Mutations in an antibody Fv against acylphosphatase

The target, an archaeal acylphosphatase: MNEEKRVEIKVFGLVQGVFFRASTRDVGRKLGLKGTVRNMNDGSVEIIAEGTEEKLSKLIKFAKQGPPSAEVYDVQVTWIQAKGDMTYFGISF

The starting Fv, with heavy (HC) and light (LC) chains each numbered sequentially: VH: QVQLVQSGAEVKKPGASVKVSCKASGYTFTDYEINWMRQAPGQGLEWMGWINPKARNSTYADKFQGRVTFTLDTSISTAYMELSRLRSDDTAVYYCARLNPKLRGFDYWGQGTLVTVSS VL: DVVMTQSPLSLPVTLGQPASISCRSSQSALTSLGKNNLHWYLQKPGQSPQLLIYLGSNRYSGVPDRFSGSGSGTDFTLKISRVEAEDVGVYYCMQLLNFRFTFGQGTKLEIK

Modelled complex:
């Protein structure tokens, strides 16, 4: 039984306007993760998610690849303790 | 035949502003960021920031934040850099360059625009 | 902030001999994707810079194979196996990190 963890993921590259947020939401929901994804003013995509380490690692693998139209330059991941404040995986603005 | 053609040389007084144009041809303008660099006489290259024509957002190097603005006219495939409150140490050649997202580097550069700031 | 340091800053070379230029970064250019976001440019006298090497070791289209890039992380090297007269100019390394670009100071290559 895996304990809940939290990741904060920042995705750099050609990652806005390429369906990255919608694809991330769909992957997060399929994995049963709680969290959010948003476009940042600097051009990156931010993903914040909570769940088991196994499921979060799958989400990170997706973020490194991105949807077909994306070009991912780098992914920066921060692991922290779960806060229990996340909801059904959605897009935020 | 990708080409970036910049506006001509400018001479300005301290306190003025300058606006340099960069007209792109030979590719889909909205698919590539335009990055701006400058080079003071006898000095190295300095990155100033970029603008994304599709997303219509920009990043500025900290040194230029508050003095530089990047704009676009997509109908004529042209990017602009405006630098305000000019000082004598802003004398430089200003370059635009296209970022190739697959290479993550600048594959085509404009010819440069000399901006001279003197009293 | 990233600080890029090139060595040497001035490089006189005998025609036909090898040349080597070092680039060191204060922050790793190797990303979590296993690629180095580090590039090399040449600025010939009176010209705009031109891309030579991208992502650490890949030659850009049309660049002669006497140019090679190597290294990973914080230490990178550009090598010219046999310097030709057309290789004269200033060589710059450049790093991409967090959408920000940083150039090295430049290395001026001259034929002695």
């Amino acid at each position: 039984m895996n304990e809940e963890k939290r990741v904060e993921i920042k995705v750099f590259g050609l990652v806005q306007g390429v369906f990255f947020r919608a694809s991330t939401r769909d992957v997060g929901r399929k994995l049963g993760l709680k969290g959010t994804v948003r476009n940042m003013n600097d051009g990156s995509v931010e993903i914040i998610a909570e769940g088991t380490e196994e499921k979060l690692s799958k989400l990170i693998k997706f973020a490194k690849q991105g949807p077909p139209s994306a070009e991912v330059y780098d992914v920066q991941v921060t692991w922290i303790q779960a806060k229990g404040d996340m909801t059904y995986f959605g897009i935020s603005f | 035949q990708v080409q970036l053609v910049q506006s001509g040389a400018e001479v300005k007084k301290p306190g003025a502003s300058v606006k340099v144009s960069c007209k792109a041809s030979g590719y889909t303008f909205t698919d590539y960021e335009i990055n701006w660099m400058r080079q003071a006489p006898g000095q190295g290259l300095e990155w100033m920031g970029w603008i994304n024509p599709k997303a219509r957002n920009s990043t500025y190097a900290d040194k230029f934040q508050g003095r530089v603005t990047f704009t676009l006219d997509t109908s004529i495939s042209t990017a602009y850099m405006e630098l305000s409150r000019l000082r004598s140490d802003d004398t430089a050649v200003y370059y635009c360059a296209r970022l190739n997202p697959k290479l993550r580097g600048f594959d085509y550069w404009g010819q440069g625009t000399l901006v001279t700031v003197s009293s | 902030d990233v600080v890029m340091t090139q060595s040497p800053l001035s490089l006189p070379v005998t025609l036909g001999q090898p040349a080597s230029i070092s680039c060191r970064s204060s922050q790793s250019a190797l990303t979590s994707l296993g690629k180095n976001n580090l590039h090399w440019y040449l600025q010939k006298p009176g010209q705009s810079p031109q891309l030579l090497i991208y992502l650490g070791s890949n030659r850009y289209s049309g660049v002669p194979d006497r140019f090679s890039g190597s290294g990973s992380g914080t230490d990178f090297t550009l090598k010219i196996s046999r310097v030709e007269a057309e290789d004269v100019g200033v060589y710059y390394c450049m790093q991409l990190l967090n959408f920000r670009f940083t150039f090295g100071q430049g290395t001026k290559l001259e034929i002695k």

All structures, and all judgements of whether a mutation strengthened, weakened or preserved binding, were computed rather than measured.

Step 1. HC P101L, in CDR-H3, left predicted binding essentially unchanged. The proline had rested against target Y73, whereas leucine only grazed that residue, L14 and E71. LC S32 also lost its hydrogen bonding to target D74. The larger side chain apparently found no snug fit, and the starting design remained the current lead.

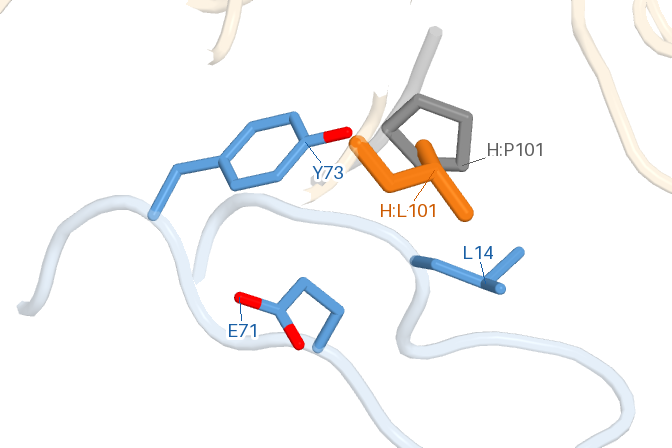
HC P101L beside target L14, E71 and Y73, with the old side chain in gray, the new one in orange and target residues in blue. Each close-up shows one of several predicted models, with close polar atoms joined by dashes; the text counts only contacts that most of the models share.

Step 2. LC N98R, in CDR-L3, reduced predicted binding and was dropped. Asparagine had lain against target F12 and hydrogen-bonded to Q76. A long, charged side chain may have suited this spot poorly, but the variant could not be placed reliably, so its contacts were unknown.

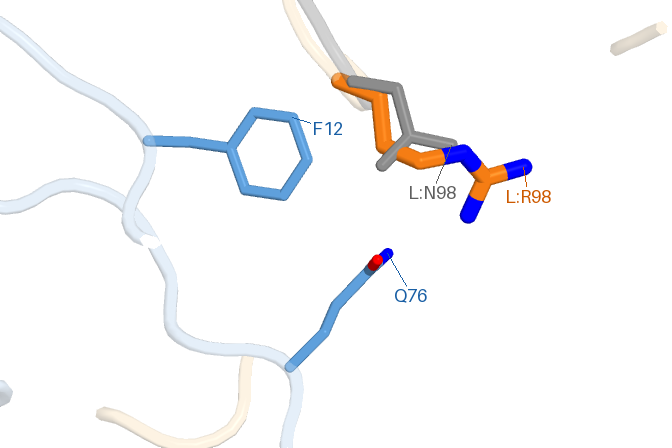
LC N98R with target F12 and Q76.

Step 3. With LC N98V, the modelled interface held roughly steady, and the current lead stood. Valine retained the contact with target F12 but could not hydrogen-bond to Q76. Elsewhere, HC P101 gained packing against target L14, while HC R104 lost its salt bridge to target E71. Gains and losses may have balanced.

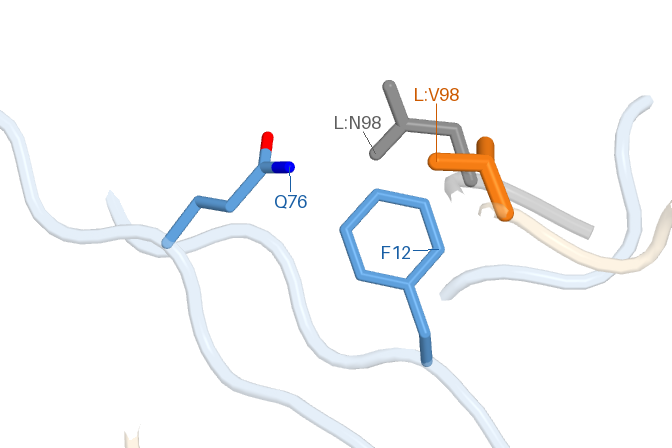
LC N98V beside target F12 and Q76.

Step 4. LC F99L, in CDR-L3, greatly improved the modelled interface and became the current lead. Phenylalanine had covered target F12, G13, D42, G43 and S44; leucine gave up D42 and S44 and reached Y73. HC A55 now met target Q16, HC N57 hydrogen-bonded to it, and HC P101 packed against target L14, although HC R104 lost its salt bridge. Removing the bulky ring perhaps let the heavy chain settle closer.

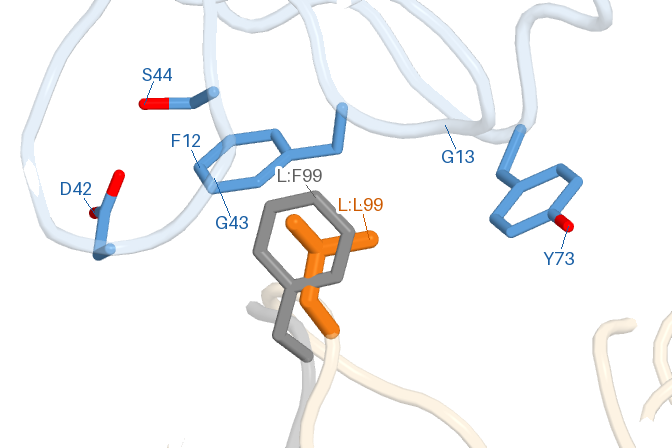
LC F99L among target F12, G13, D42, G43, S44 and Y73.

Step 5. Predicted binding was reduced by HC R104M, in CDR-H3, which was discarded. Methionine still lay against target Y73 but lacked arginine's hydrogen bonds to the backbone of V72 and Y73. New heavy-chain contacts with target L14, D42 and E71 did not compensate, suggesting that packing alone was insufficient at this position.

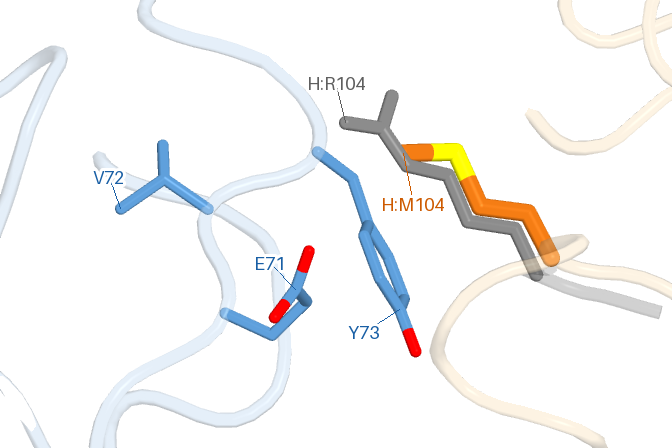
HC R104M with target E71, V72 and Y73.

Step 6. HC K54R, in CDR-H2, made no appreciable difference to predicted binding and was not retained. Lysine and arginine both rested against G17 in a target loop, so exchanging one long, positive side chain for another seemed to add nothing.

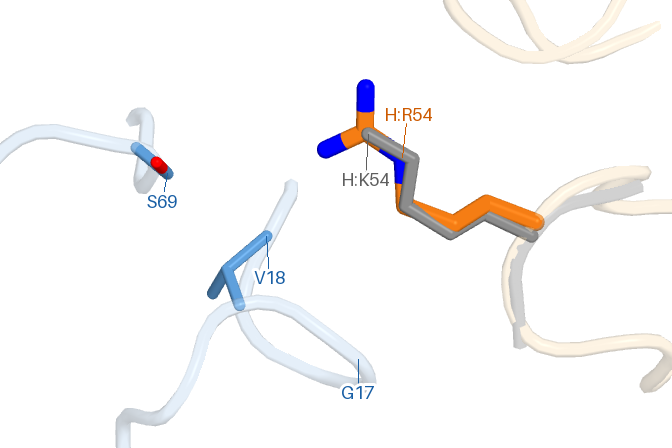
HC K54R near target G17, V18 and S69.

Step 7. After LC T31S, in CDR-L1, predicted binding was about the same, and threonine stayed. Serine preserved the packing against target D74 and added a hydrogen bond to the backbone of Y73. However, LC L33 lost contact with target Y73, possibly cancelling the benefit.

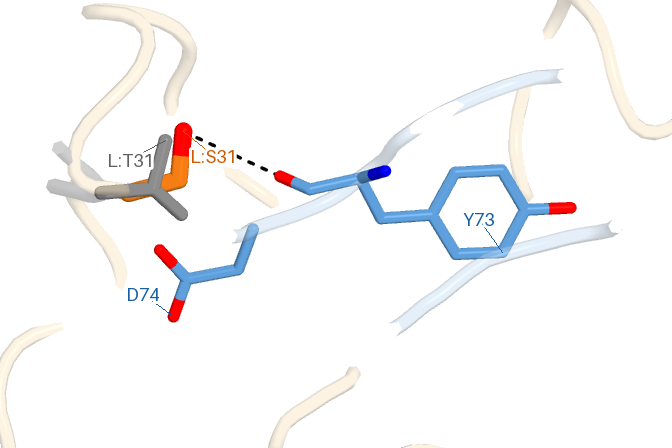
LC T31S beside target Y73 and D74.

Step 8. With LC L96F, in CDR-L3, the modelled interface deteriorated sharply, and the mutation was dropped. Both side chains packed against target Y73, so the contacts did not explain the loss. One possibility was that the rigid, larger ring crowded the tyrosine.

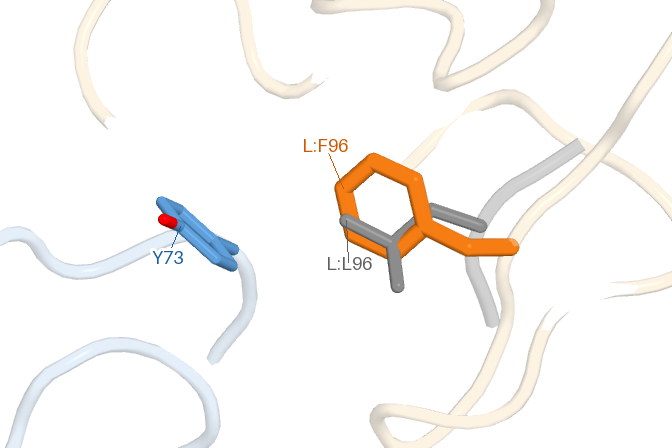
LC L96F with target Y73.

Step 9. HC N100S and LC L99N together improved predicted binding, and both entered the current lead. HC position 100, in CDR-H3, had no lasting target contact before or after. At LC 99, asparagine stayed against target F12 and traded leucine's other packing for hydrogen bonds to the backbone of G13 and D42. HC K102 lost its salt bridge to target E71. A small amide plausibly suited the accessible backbone, but neither mutation was tested alone.

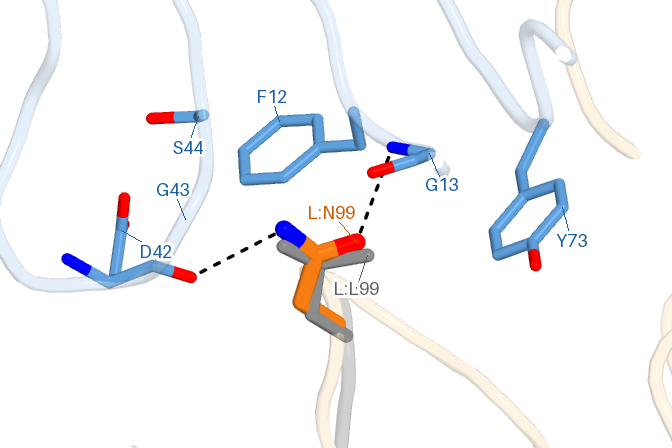
LC L99N among target F12, G13, D42, G43, S44 and Y73.

Step 10. HC R104S greatly reduced predicted binding and was rejected. The Fv adopted a different pose, in which serine touched and hydrogen-bonded to target T87, and arginine's hold on target V72 and Y73 was gone. Serine was probably too short to reach that backbone, a link that may have helped orient the antibody.

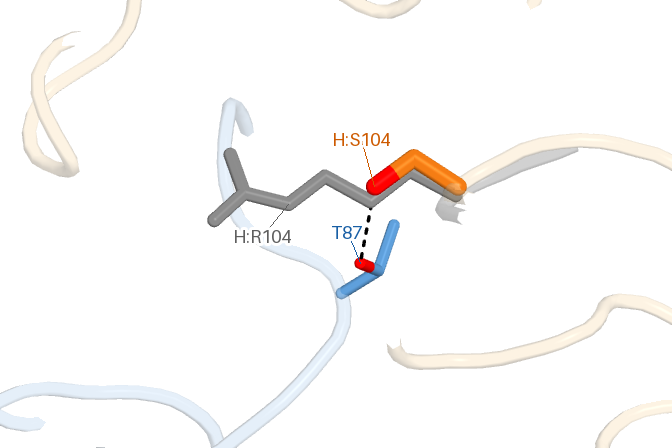
HC R104S beside target T87, with the old binder superimposed on the new pose.

Step 11. When HC N57D was combined with HC R104K, the modelled interface deteriorated severely, and neither was kept. In CDR-H2, aspartate merely brushed target Q16 and G43, losing asparagine's hydrogen bond to Q16. Lysine stayed against target Y73 and formed a salt bridge with E71, but lacked arginine's backbone hydrogen bonds. This fitted a need for more than positive charge at HC 104, although the effects of the mutations could not be separated.

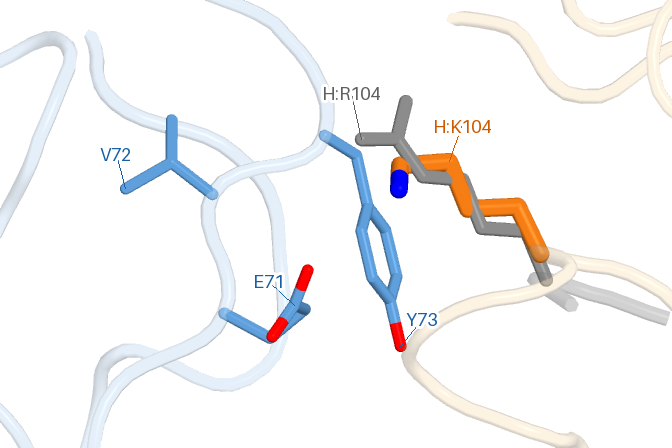
HC R104K with target E71, V72 and Y73.

Step 12. LC L96I improved the modelled interface and was carried forward. Isoleucine only skimmed target Y73, against which leucine had packed, but LC N37 gained a hydrogen bond to that residue's backbone and HC K102 recovered its salt bridge to target E71. Taken with the phenylalanine result, this suggested that leaving room around the tyrosine helped other residues engage.

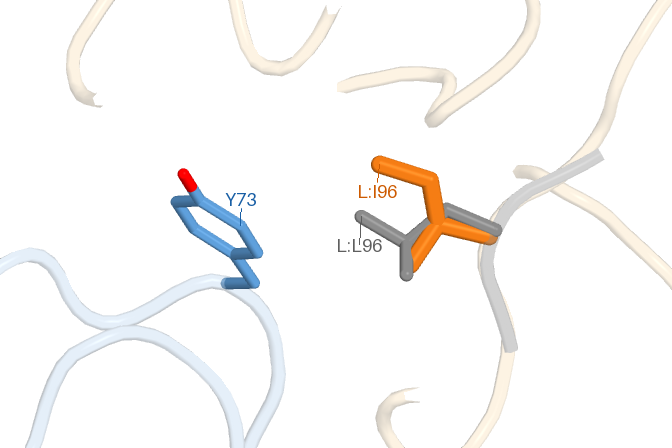
LC L96I beside target Y73.

Step 13. With LC N98I, predicted binding was reduced, so asparagine stayed. Isoleucine kept the contact with target F12 but lost the hydrogen bond to Q76, while LC I96 gained packing against target Y73. Valine had shed the same bond without a net penalty, so isoleucine's extra bulk or the intervening mutations may have mattered.

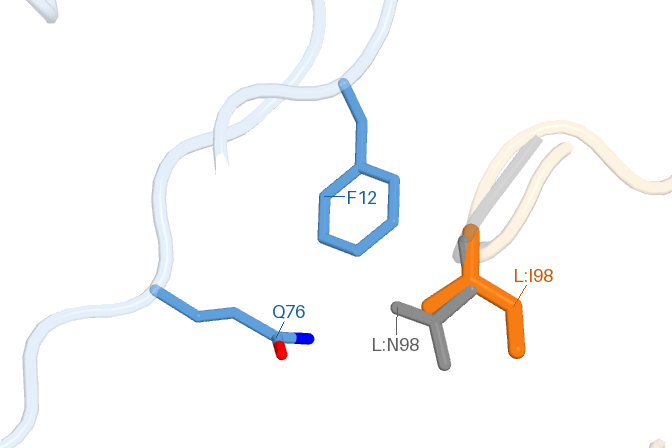
LC N98I with target F12 and Q76.

Step 14. The pair LC L33Q and LC N99K reduced predicted binding greatly and was discarded. In the current lead, LC L33 of CDR-L1 lay across target K64, V72, Y73 and D74, while LC N99 touched target F12 and bonded to the backbone of G13 and D42. No dependable pose emerged for the variant. Losing the hydrophobic leucine, the compact amide or both could have been responsible.

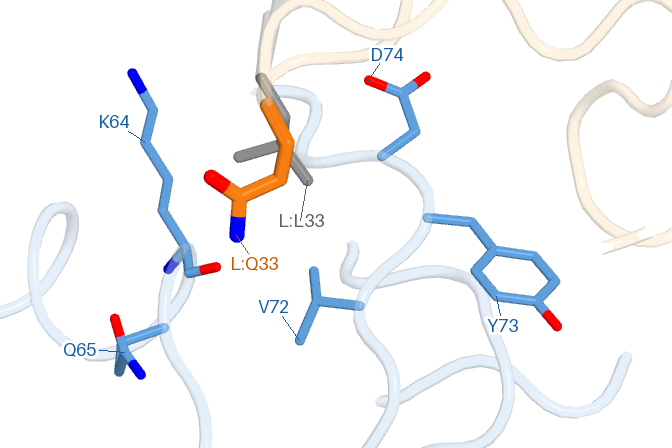
LC L33Q near target K64, Q65, V72, Y73 and D74, with the variant superimposed on the earlier design's pose.

Step 15. HC S58E, in CDR-H2, left predicted binding effectively unchanged and was not adopted. Serine and glutamate each made only glancing contact with target N41, so the added charge apparently found no partner. LC I96 gained packing against target Y73 without evident benefit.

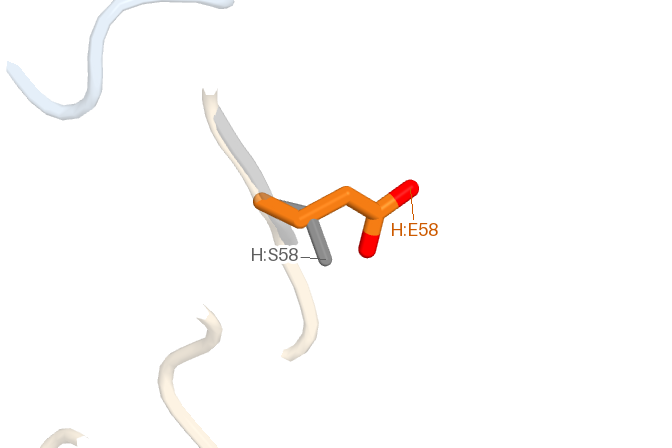
HC S58E, with no target residue close enough to be drawn.

Step 16. On introducing LC T31R, the modelled interface deteriorated, and the current lead stood. Arginine maintained the packing against target D74 and added a salt bridge to it. Yet target Y73 lost both its contact with LC L33 and its backbone hydrogen bond with LC N37. The long side chain probably disturbed its neighbours more than the charge pair could repay.

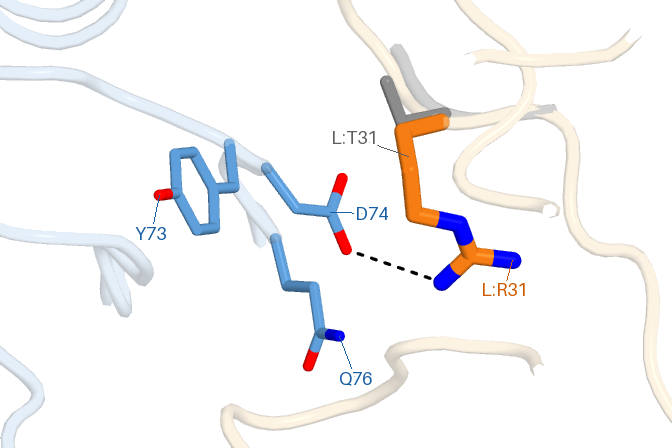
LC T31R beside target Y73, D74 and Q76.

Step 17. HC D31K together with HC K54R left predicted binding about level, and neither was retained. HC position 31, in CDR-H1, made no persistent target contact in either form. At HC 54, lysine had grazed target Q16 and G17, whereas arginine packed against G17 and V18 and hydrogen-bonded to the G17 backbone. LC I96 also gained packing against target Y73. The contacts did not reveal why these additions brought no advantage.

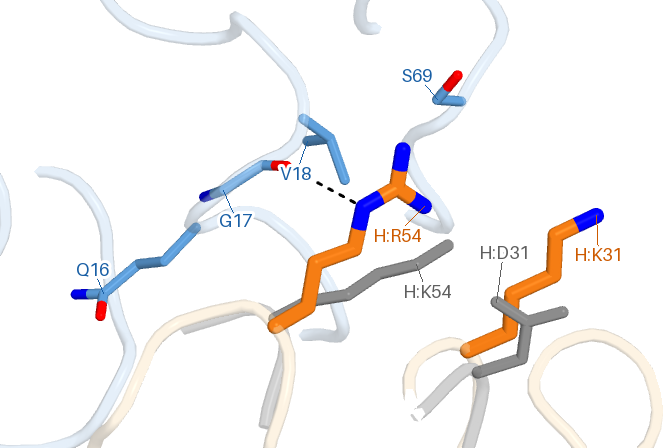
HC K54R and HC D31K, with target Q16, G17, V18 and S69.

The best design overall came from step 12 and carried HC N100S, LC L96I and LC F99N, the last reached by way of leucine. Its interface was modelled with confidence, and its predicted binding was greatly improved over the start.

Its sequence: VH: QVQLVQSGAEVKKPGASVKVSCKASGYTFTDYEINWMRQAPGQGLEWMGWINPKARNSTYADKFQGRVTFTLDTSISTAYMELSRLRSDDTAVYYCARLSPKLRGFDYWGQGTLVTVSS VL: DVVMTQSPLSLPVTLGQPASISCRSSQSALTSLGKNNLHWYLQKPGQSPQLLIYLGSNRYSGVPDRFSGSGSGTDFTLKISRVEAEDVGVYYCMQILNNRFTFGQGTKLEIK

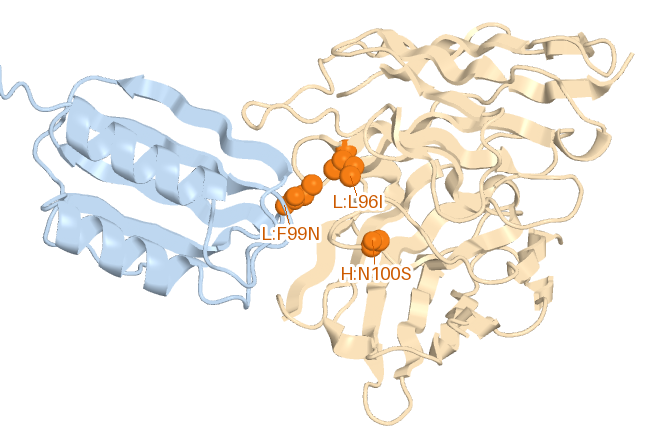
The whole final complex, with the target in pale blue, the binder in pale orange and side chains that differ from the start as orange spheres.

The predictions favored a binder that held the target segment from E71 to Q76, with much of its hydrogen bonding directed at the backbone. Arginine was preferred at HC 104, where it bonded to the backbone of target V72 and Y73; every variant replacing it fared worse. Around it, HC P101 met target L14 and Y73, HC K102 paired with target E71, LC L33 supplied hydrophobic packing, and LC S32 and LC N37 added hydrogen bonds. A small hydroxyl side chain suited LC 31, and isoleucine did best at LC 96.

Near target F12, the predictions favored compact side chains. Asparagine at LC 98 reached target Q76, although valine was tolerated early on. At LC 99, leucine far surpassed phenylalanine, and asparagine accompanied by HC N100S did better still. CDR-H2 completed the site, with HC W50 against target D42 and G43, HC A55 and HC N57 at target Q16, and HC T59 bonded to the backbone of target N41.

The predictions disfavored aromatic rings at LC 96 and LC 99, arginine at LC 31, and arginine or isoleucine at LC 98. They also argued against gaining a salt bridge at the expense of hydrogen bonds to the backbone around target Y73.